A tyrosine midway along a helical face of FliJ, the flagellar protein from Pseudomonadota targeted here, is the landmark of this site. Leucines and other aromatic rings lie around it, with charged side chains along the edges. The binder is a 74-residue minibinder that lays two helices against this surface. All structures and binding outcomes here are computed from modeled interfaces, and none is measured.

Target sequence: MPTSFSLKMLLDLAQNRSDAAARRLGELNSREQEAEQKLRLLLGYRQDYQVRFQEFAKNGIDQAEWRNFREFMGKLDAAIAEQRKAVANSRNRMQAGRTDWHAQQRQLKSYDTLSQRQARAEFLRAAKREQREQDEQTIKSLVHNPATGERG

Starting binder: MSSREVRIEAAKEALKIIVEAFIERLEEIEEEEEEEDEGEDEEEVERKILSAFIFFLFNLDVFGRRFRRELRRE

In silico complex, binder last:
């Protein structure tokens, strides 16, 4: 059975773990938002480039110009694909962080519940002890001072 | 990171792609010249290099217009 000191230590540890999980979740959320913004920015560049090249190509282009565009678009699309993977990874880390945070919250709630039960039990025991002491003092008063023990 | 810092980071990546594409094209032209013993003169090599540079400037113009717009967002 855990002592009062042992239960307080477990509750403090659970609180620290919960706080750490919350901080990590906040960091993961920021990284996910940053990754998503970066993807949107790269897609915007791709859109602008495609529109401008179509305008450039209206008068016809040679095979070298078409080759240069195709090669560049391939590199840009590869970078976008890598950023899509980064976004997916950040979402997976967010999901794992949420799962961890929920686990820490459940543990913290368990120790908090046990702590409250222990405090309540100690309060009730103290109240009973106080009542017995009052009863004993009254008996002692009646034995030593019989006149004070009469009904008022 | 702030939103401005993310915009600058994305711009750095886009610029890196533009520069890498240009450098790789120049390396391709150099390799093509080494593989051709005959039929390719200095004028044709210079034309390839100029074309690559003009495309690089085109990419920079598109990038610059977009980057300027992104920096001014509030």
């Amino acid at each position: 059975m855990p002592t009062s000191f042992s239960l307080k230590m477990l509750l403090d540890l659970a609180q620290n773990r919960s706080d750490a999980a919350a901080r990590r979740l906040g960091e993961l959320n920021s990284r996910e938002q940053e990754a998503e913004q970066k993807l949107r920015l790269l897609l915007g560049y791709r859109q602008d480039y495609q529109v401008r090249f179509q305008e450039f190509a209206k008068n016809g282009i040679d095979q070298a110009e078409w080759r240069n565009f195709r090669e560049f678009m391939g590199k840009l699309d590869a970078a976008i694909a890598e950023q899509r993977k980064a976004v997916a990874n950040s979402r997976n880390r967010m999901q794992a962080g949420r799962t961890d945070w929920h686990a820490q919250q459940r543990q913290l709630k368990s120790y908090d519940t046990l702590s409250q039960r222990q405090a309540r039990a100690e309060f009730l025991r103290a109240a009973k002890r106080e009542q017995r002491e009052q009863d004993e003092q009254t008996i002692k008063s009646l034995v030593h001072n019989p006149a004070t023990g009469e009904r008022g | 990171m702030s939103s401005r810092e993310v915009r600058i980071e994305a711009a750095k990546e886009a610029l890196k792609i533009i520069v890498e594409a240009f450098i790789e094209r120049l390396e391709e032209i150099e390799e093509e010249e080494e593989e051709e013993d005959e039929g390719e003169d200095e004028e044709e090599v210079e034309r390839k290099i100029l074309s690559a540079f003009i495309f690089f400037l085109f990419n920079l113009d598109v990038f610059g217009r977009r980057f300027r717009r992104e920096l001014r967002r509030e």

Each mutant is built on and compared with the baseline, the best design so far. Mutations always refer to the binder.

## Mutant 1: positions 59 and 61

Provided p.Asn59Asp+p.Asp61Gly is present, the binder's predicted grip on the target stays about the same. In the second helix, Asp59 still touches target Tyr49 and Phe72, with the hydrogen bond to Tyr49 now involving backbone. Gly61 gives up the salt bridge to target Arg52, so that bridge seems dispensable in this pairing. The baseline stays.

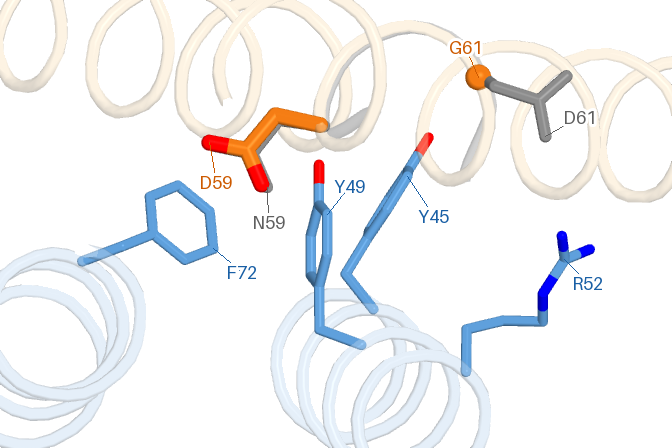
p.Asn59Asp+p.Asp61Gly near target Tyr49, Arg52 and Phe72, with old side chains gray, new ones orange and target residues blue. Dashes in these pictures mark polar contacts in a single prediction; the description keeps to bonds found in a majority of the models.

## Mutant 2: position 17

What is modeled here is p.Ile17Phe, and it appears to impair binding severely. The ring, on the first helix, meets the same target residues as isoleucine: Phe72, Lys75, Leu76 and Ala79. Yet binder Met1 and Ser3 lose their hydrogen bonds to target Glu34 and Gln37, suggesting that the extra bulk shifts the helix. We keep Ile17.

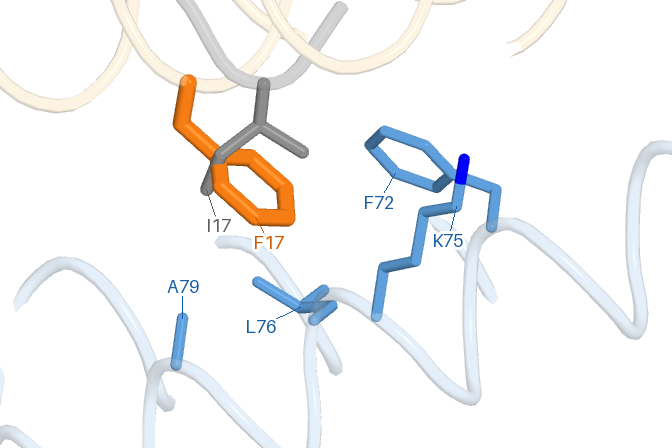
p.Ile17Phe beside target Phe72, Lys75, Leu76 and Ala79.

## Mutant 3: positions 1 and 24

For the p.Met1His+p.Glu24Pro variant, predicted affinity declines sharply. Binder Met1 contacts target Glu34 in the baseline, and Glu24 pairs with target Lys75, but the mutant cannot be placed reliably. Proline inside the first helix is the natural suspect, since it breaks backbone hydrogen bonding, although the two changes are not separated. Neither is kept.

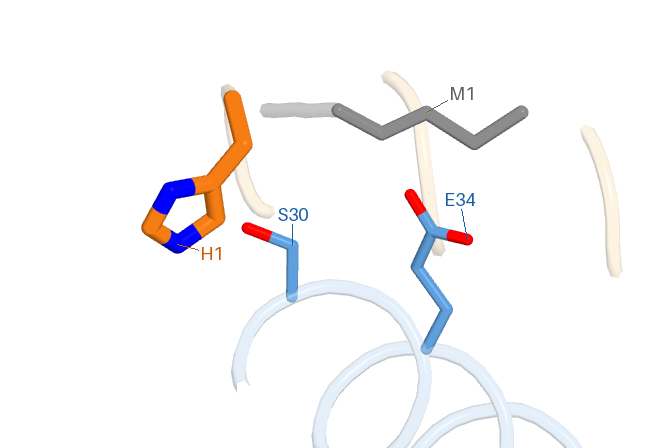
p.Met1His near target Ser30 and Glu34.

## Mutant 4: positions 13 and 61

With p.Glu13Arg+p.Asp61Glu in place, the binder appears to match the baseline in the model. Position 13 trades its salt bridge with target Lys38 for one with Glu82, and also touches target Leu42 and hydrogen-bonds to Gln83 and the Ala79 backbone. Glu61 preserves the bridge to target Arg52. The new contacts bring no evident net gain, and the baseline stands.

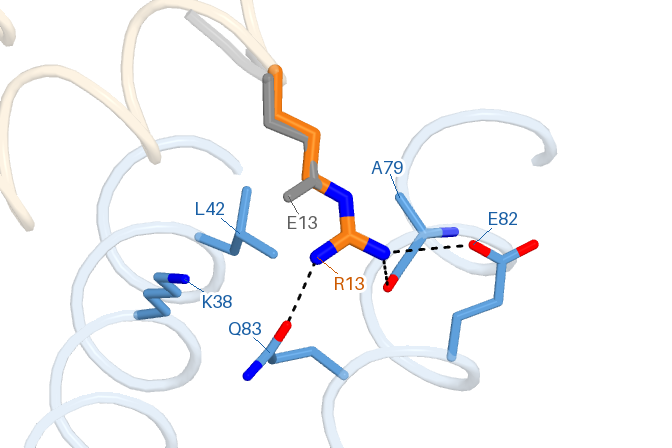
p.Glu13Arg among target Lys38, Leu42, Ala79, Glu82 and Gln83.

## Mutant 5: position 63

The bottom line on p.Phe63Ile is that predicted binding is essentially unaffected. Both side chains rest against target Tyr45 from the second helix, so this contact seems to need hydrophobic surface more than an aromatic ring. Phe63 remains.

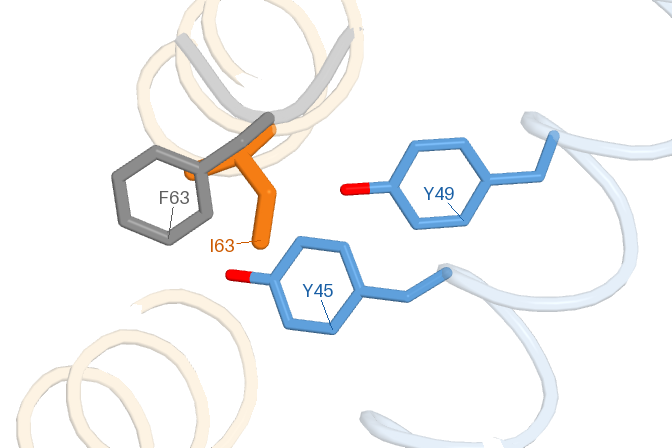
p.Phe63Ile beside target Tyr45 and Tyr49.

## Mutant 6: position 55

Provided the binder carries p.Phe55Met, its computed hold changes little. The phenylalanine sits among target Tyr49, Asn68, Phe69 and Phe72, whereas methionine keeps Asn68 and turns to Phe53 and Glu65. Binder Arg25 also gains a hydrogen bond to target Asn68. The flexible chain apparently finds an equivalent fit, and we keep Phe55.

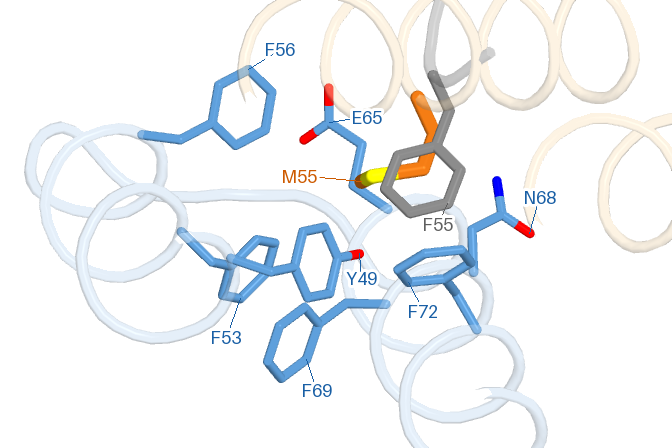
p.Phe55Met among target Tyr49, Phe53, Glu65, Asn68, Phe69 and Phe72.

## Mutant 7: positions 3 and 25

Modeling p.Ser3Lys+p.Arg25Phe points to greatly impaired binding. Lys3 finds no stable partner to replace serine's hydrogen bond with target Gln37. Phe25 removes a positive charge near target Arg67 and touches Glu71, while binder Asn59 loses its hydrogen bond to target Tyr49. Either mutation could be responsible, and both are dropped.

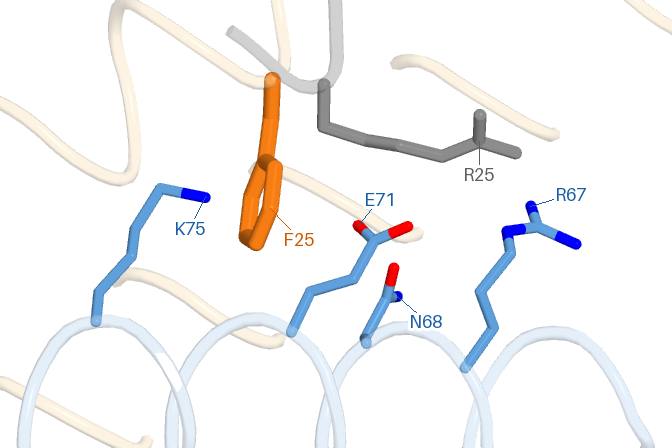
p.Arg25Phe near target Arg67, Asn68, Glu71 and Lys75.

## Mutant 8: position 66

For the p.Arg66Gln variant, computed affinity falls steeply. The arginine, on the second helix, lies across target Gly44 and forms a salt bridge with Asp48. Glutamine, shorter and neutral, contacts target Tyr45 instead. Losing the charge pair is the likely cost, and Arg66 stays.

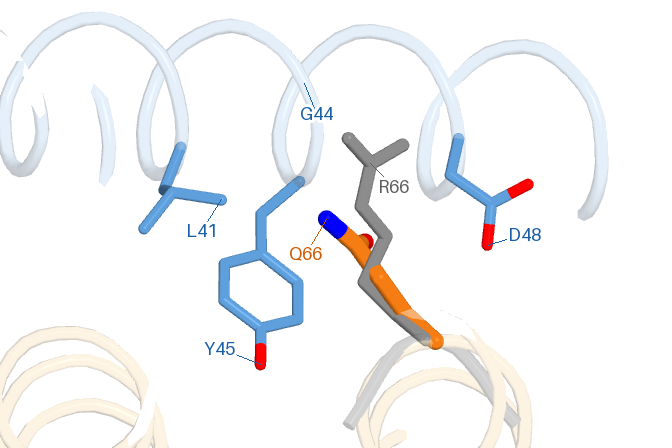
p.Arg66Gln beside target Gly44, Tyr45 and Asp48.

## Mutant 9: position 18

With p.Ile18Arg in place, the binder is predicted to underperform the baseline badly. Ile18 leans on target Phe72, and with arginine there the model yields no trustworthy binding arrangement. A long charged chain is probably hard to accommodate in this hydrophobic spot. The mutation is discarded.

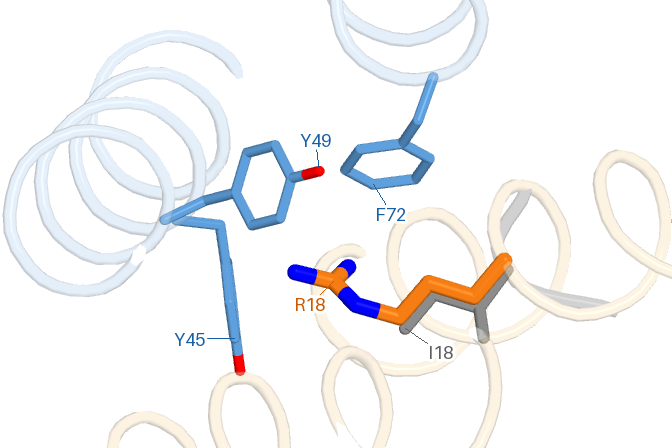
p.Ile18Arg near target Tyr45, Tyr49 and Phe72.

## Mutant 10: position 70

The bottom line on p.Glu70Ala is much poorer predicted binding. Glu70, near the end of the second helix, lies against target Leu41, while alanine makes no lasting contact. The glutamate has no salt bridge to the target here, so its reach may be what counts. We retain it.

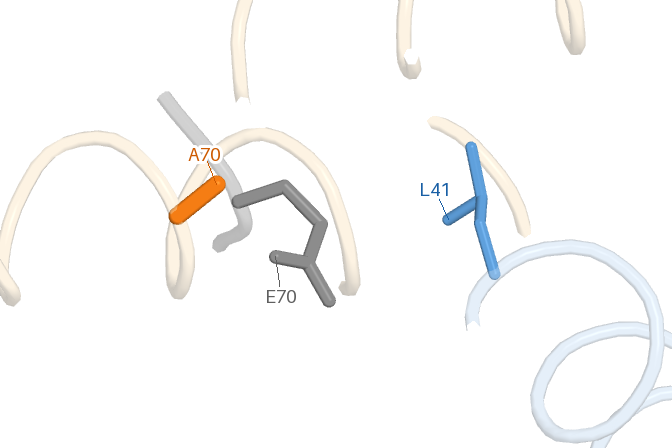
p.Glu70Ala opposite target Leu41.

## Mutant 11: position 6

Provided p.Val6Leu is present, the modeled grip holds about level. Early in the first helix, valine touches target Glu34, Gln37 and Lys38, and leucine keeps Glu34 and Gln37. Extra hydrophobic bulk seems to offer little on this polar stretch, so the baseline is unchanged.

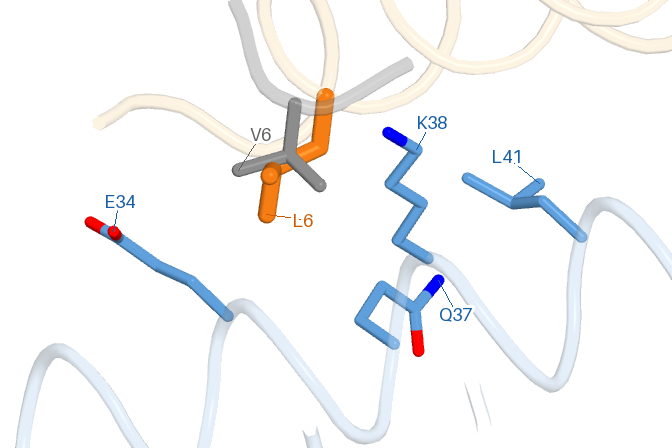
p.Val6Leu beside target Glu34, Gln37 and Lys38.

## Mutant 12: position 25

The change modeled here is p.Arg25Tyr, and it appears to weaken binding greatly. Tyrosine removes the like-charge encounter with target Arg67 and touches Asn68, but binder Asn59 loses both its hydrogen bond and its packing with target Tyr49. That hydrogen bond also disappears in the Phe25 mutant, so a ring here may disturb how the second helix sits. Arg25 stays.

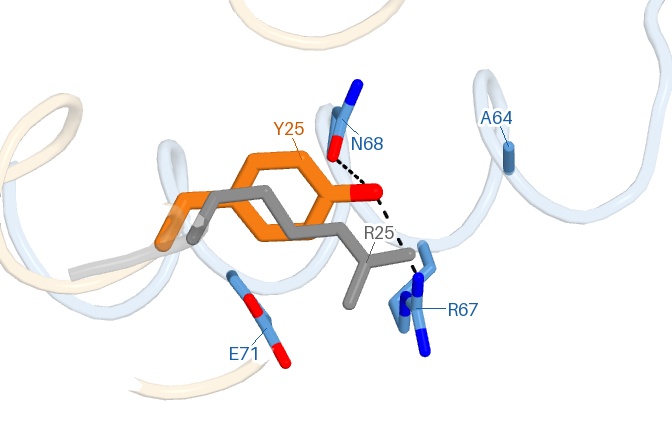
p.Arg25Tyr near target Arg67, Asn68 and Glu71.

## Mutant 13: position 66

For the p.Arg66Gly variant, predicted affinity drops a long way. Glycine only grazes target Asp48, with no salt bridge, and binder Asn59 loses its hydrogen bond to target Tyr49. Glycine may also loosen the helix, but the missing charge pair is what it shares with glutamine. It is not kept.

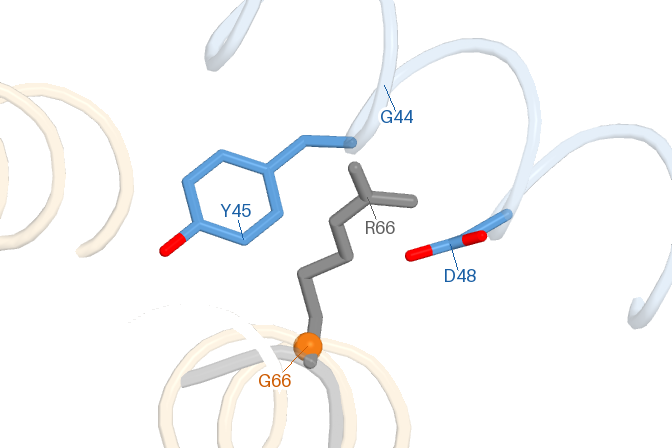
p.Arg66Gly opposite target Gly44, Tyr45 and Asp48.

## Mutant 14: positions 24 and 66

With p.Glu24Asp+p.Arg66Ile in place, the modeled binder falls far short of the baseline. Asp24 maintains the salt bridge to target Lys75. Ile66 touches target Tyr45 and Asp48 but cannot pair with the acid, and binder Asp61 loses its bridge to target Arg52. The other substitutions at 66 make isoleucine the likelier cause, though Asp24 is untested alone. Both are dropped.

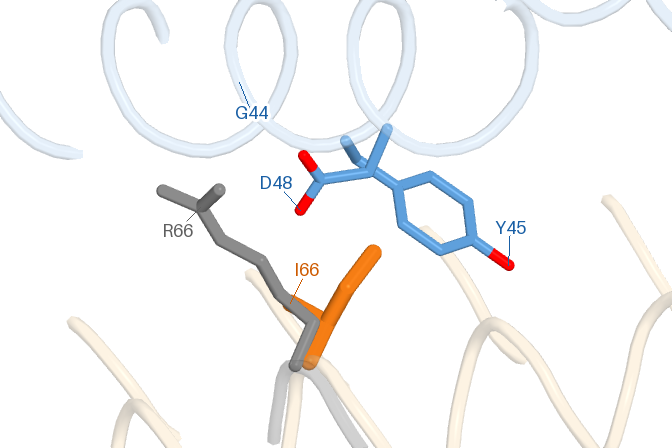
p.Arg66Ile beside target Gly44, Tyr45 and Asp48.

## Mutant 15: position 10

The bottom line on p.Ala10Val is improved predicted binding. From the first helix, alanine reaches only target Leu41, whereas valine also meets Lys38, Leu42 and Tyr45. Its two methyl groups plausibly fill a hydrophobic hollow that alanine leaves partly empty. Binder Glu9 gains a salt bridge to target Lys38, while Glu13 no longer leans on that lysine and Met1 loses its backbone hydrogen bond to target Glu34. This mutant becomes the baseline.

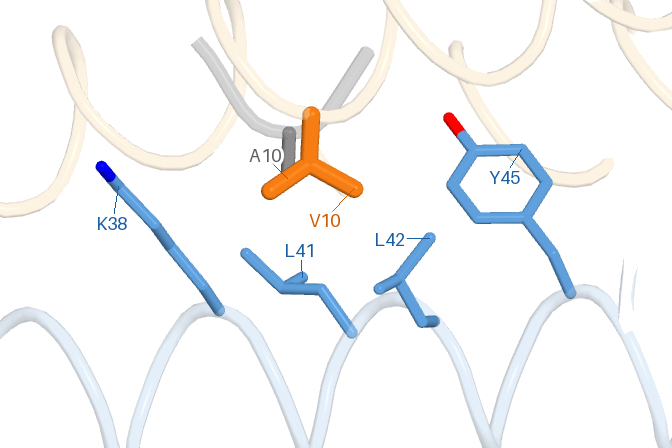
p.Ala10Val among target Lys38, Leu41, Leu42 and Tyr45.

## Mutant 16: positions 14 and 17

Provided p.Ala14Val+p.Ile17Leu is present, the binder's hold is predicted to tighten. Position 14, a helical turn beyond Val10, already touches target Tyr45, and valine offers that ring more nonpolar surface. Leu17 keeps target Lys75 and Leu76 but lets go of Phe72, and binder Glu20 gains a salt bridge to Lys75. The pair may seat the first helix more snugly, but neither mutation can take the credit alone. Both join Val10 in the baseline.

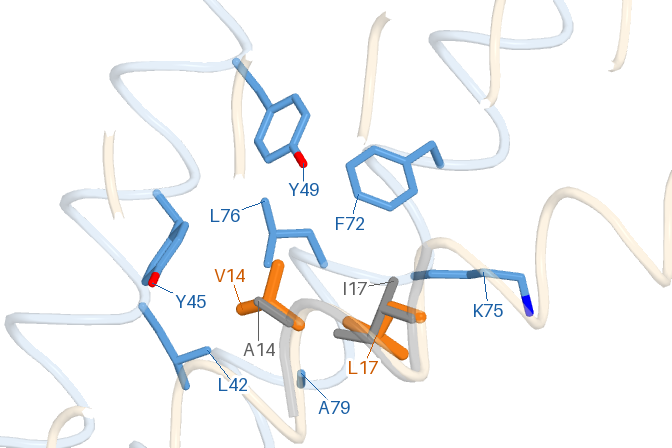
p.Ala14Val+p.Ile17Leu near target Tyr45, Phe72, Lys75 and Leu76.

## Mutant 17: position 70

What is modeled in this case is p.Glu70Asn, and it appears to leave binding much as it is. Asparagine keeps the contact with target Leu41, although binder Arg69 loses its salt bridge to target Asp48. Set beside the alanine result, obtained on an earlier baseline, this suggests that reaching Leu41 matters more than charge. Glu70 stays.

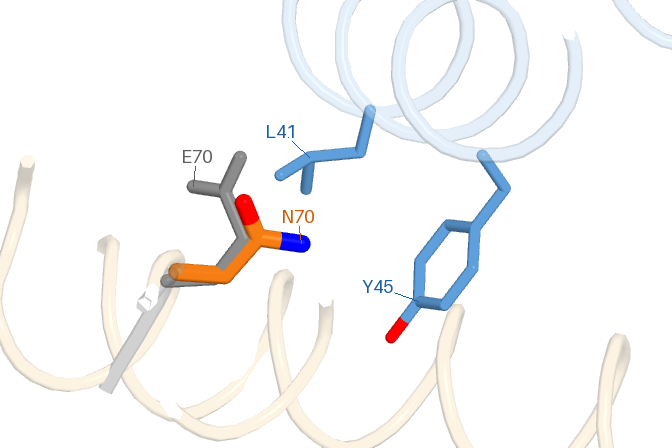
p.Glu70Asn near target Leu41 and Tyr45.

## The final design

The best design is mutant 16, carrying p.Ala10Val+p.Ala14Val+p.Ile17Leu. It is predicted to bind far better than the starting binder, with a confidently modeled interface.

Final binder: MSSREVRIEVAKEVLKLIVEAFIERLEEIEEEEEEEDEGEDEEEVERKILSAFIFFLFNLDVFGRRFRRELRRE

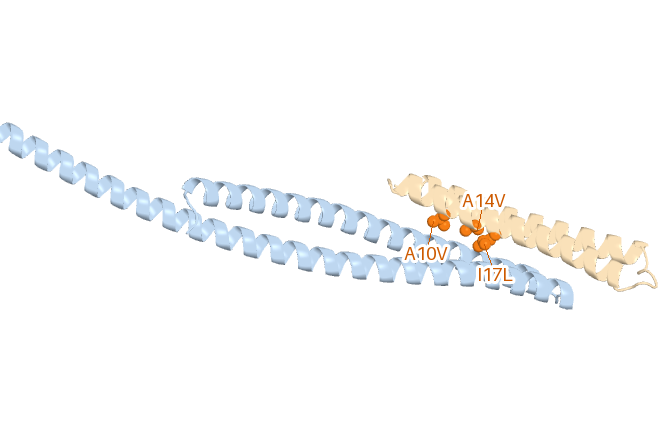
The final complex, with the target pale blue, the binder pale orange and side chains that differ from the start as orange spheres.

## What this target wants

The predictions favor compact aliphatic side chains along the binder's first helix. Valine at 10 fits against target Leu41, Leu42 and Tyr45, and is the only change shown to help by itself. Valine at 14, facing Tyr45, and leucine at 17, facing Lys75 and Leu76, are favored as a pair, while Ile18 covers target Phe72. On the second helix, Phe55, Phe58, Asn59, Val62 and Phe63 cover the target's aromatic patch, with methionine tolerated at 55 and isoleucine at 63.

Among the polar positions, the models most clearly favor arginine at 66, paired with target Asp48, and a side chain at 70 long enough to reach target Leu41. The charges at binder positions 13 and 61 look more negotiable.

The predictions argue against phenylalanine at 17, arginine at 18, a neutral residue at 66, alanine at 70 and probably proline within the first helix. They also disfavor aromatic rings at 25, even though these remove an apparent repulsion from target Arg67.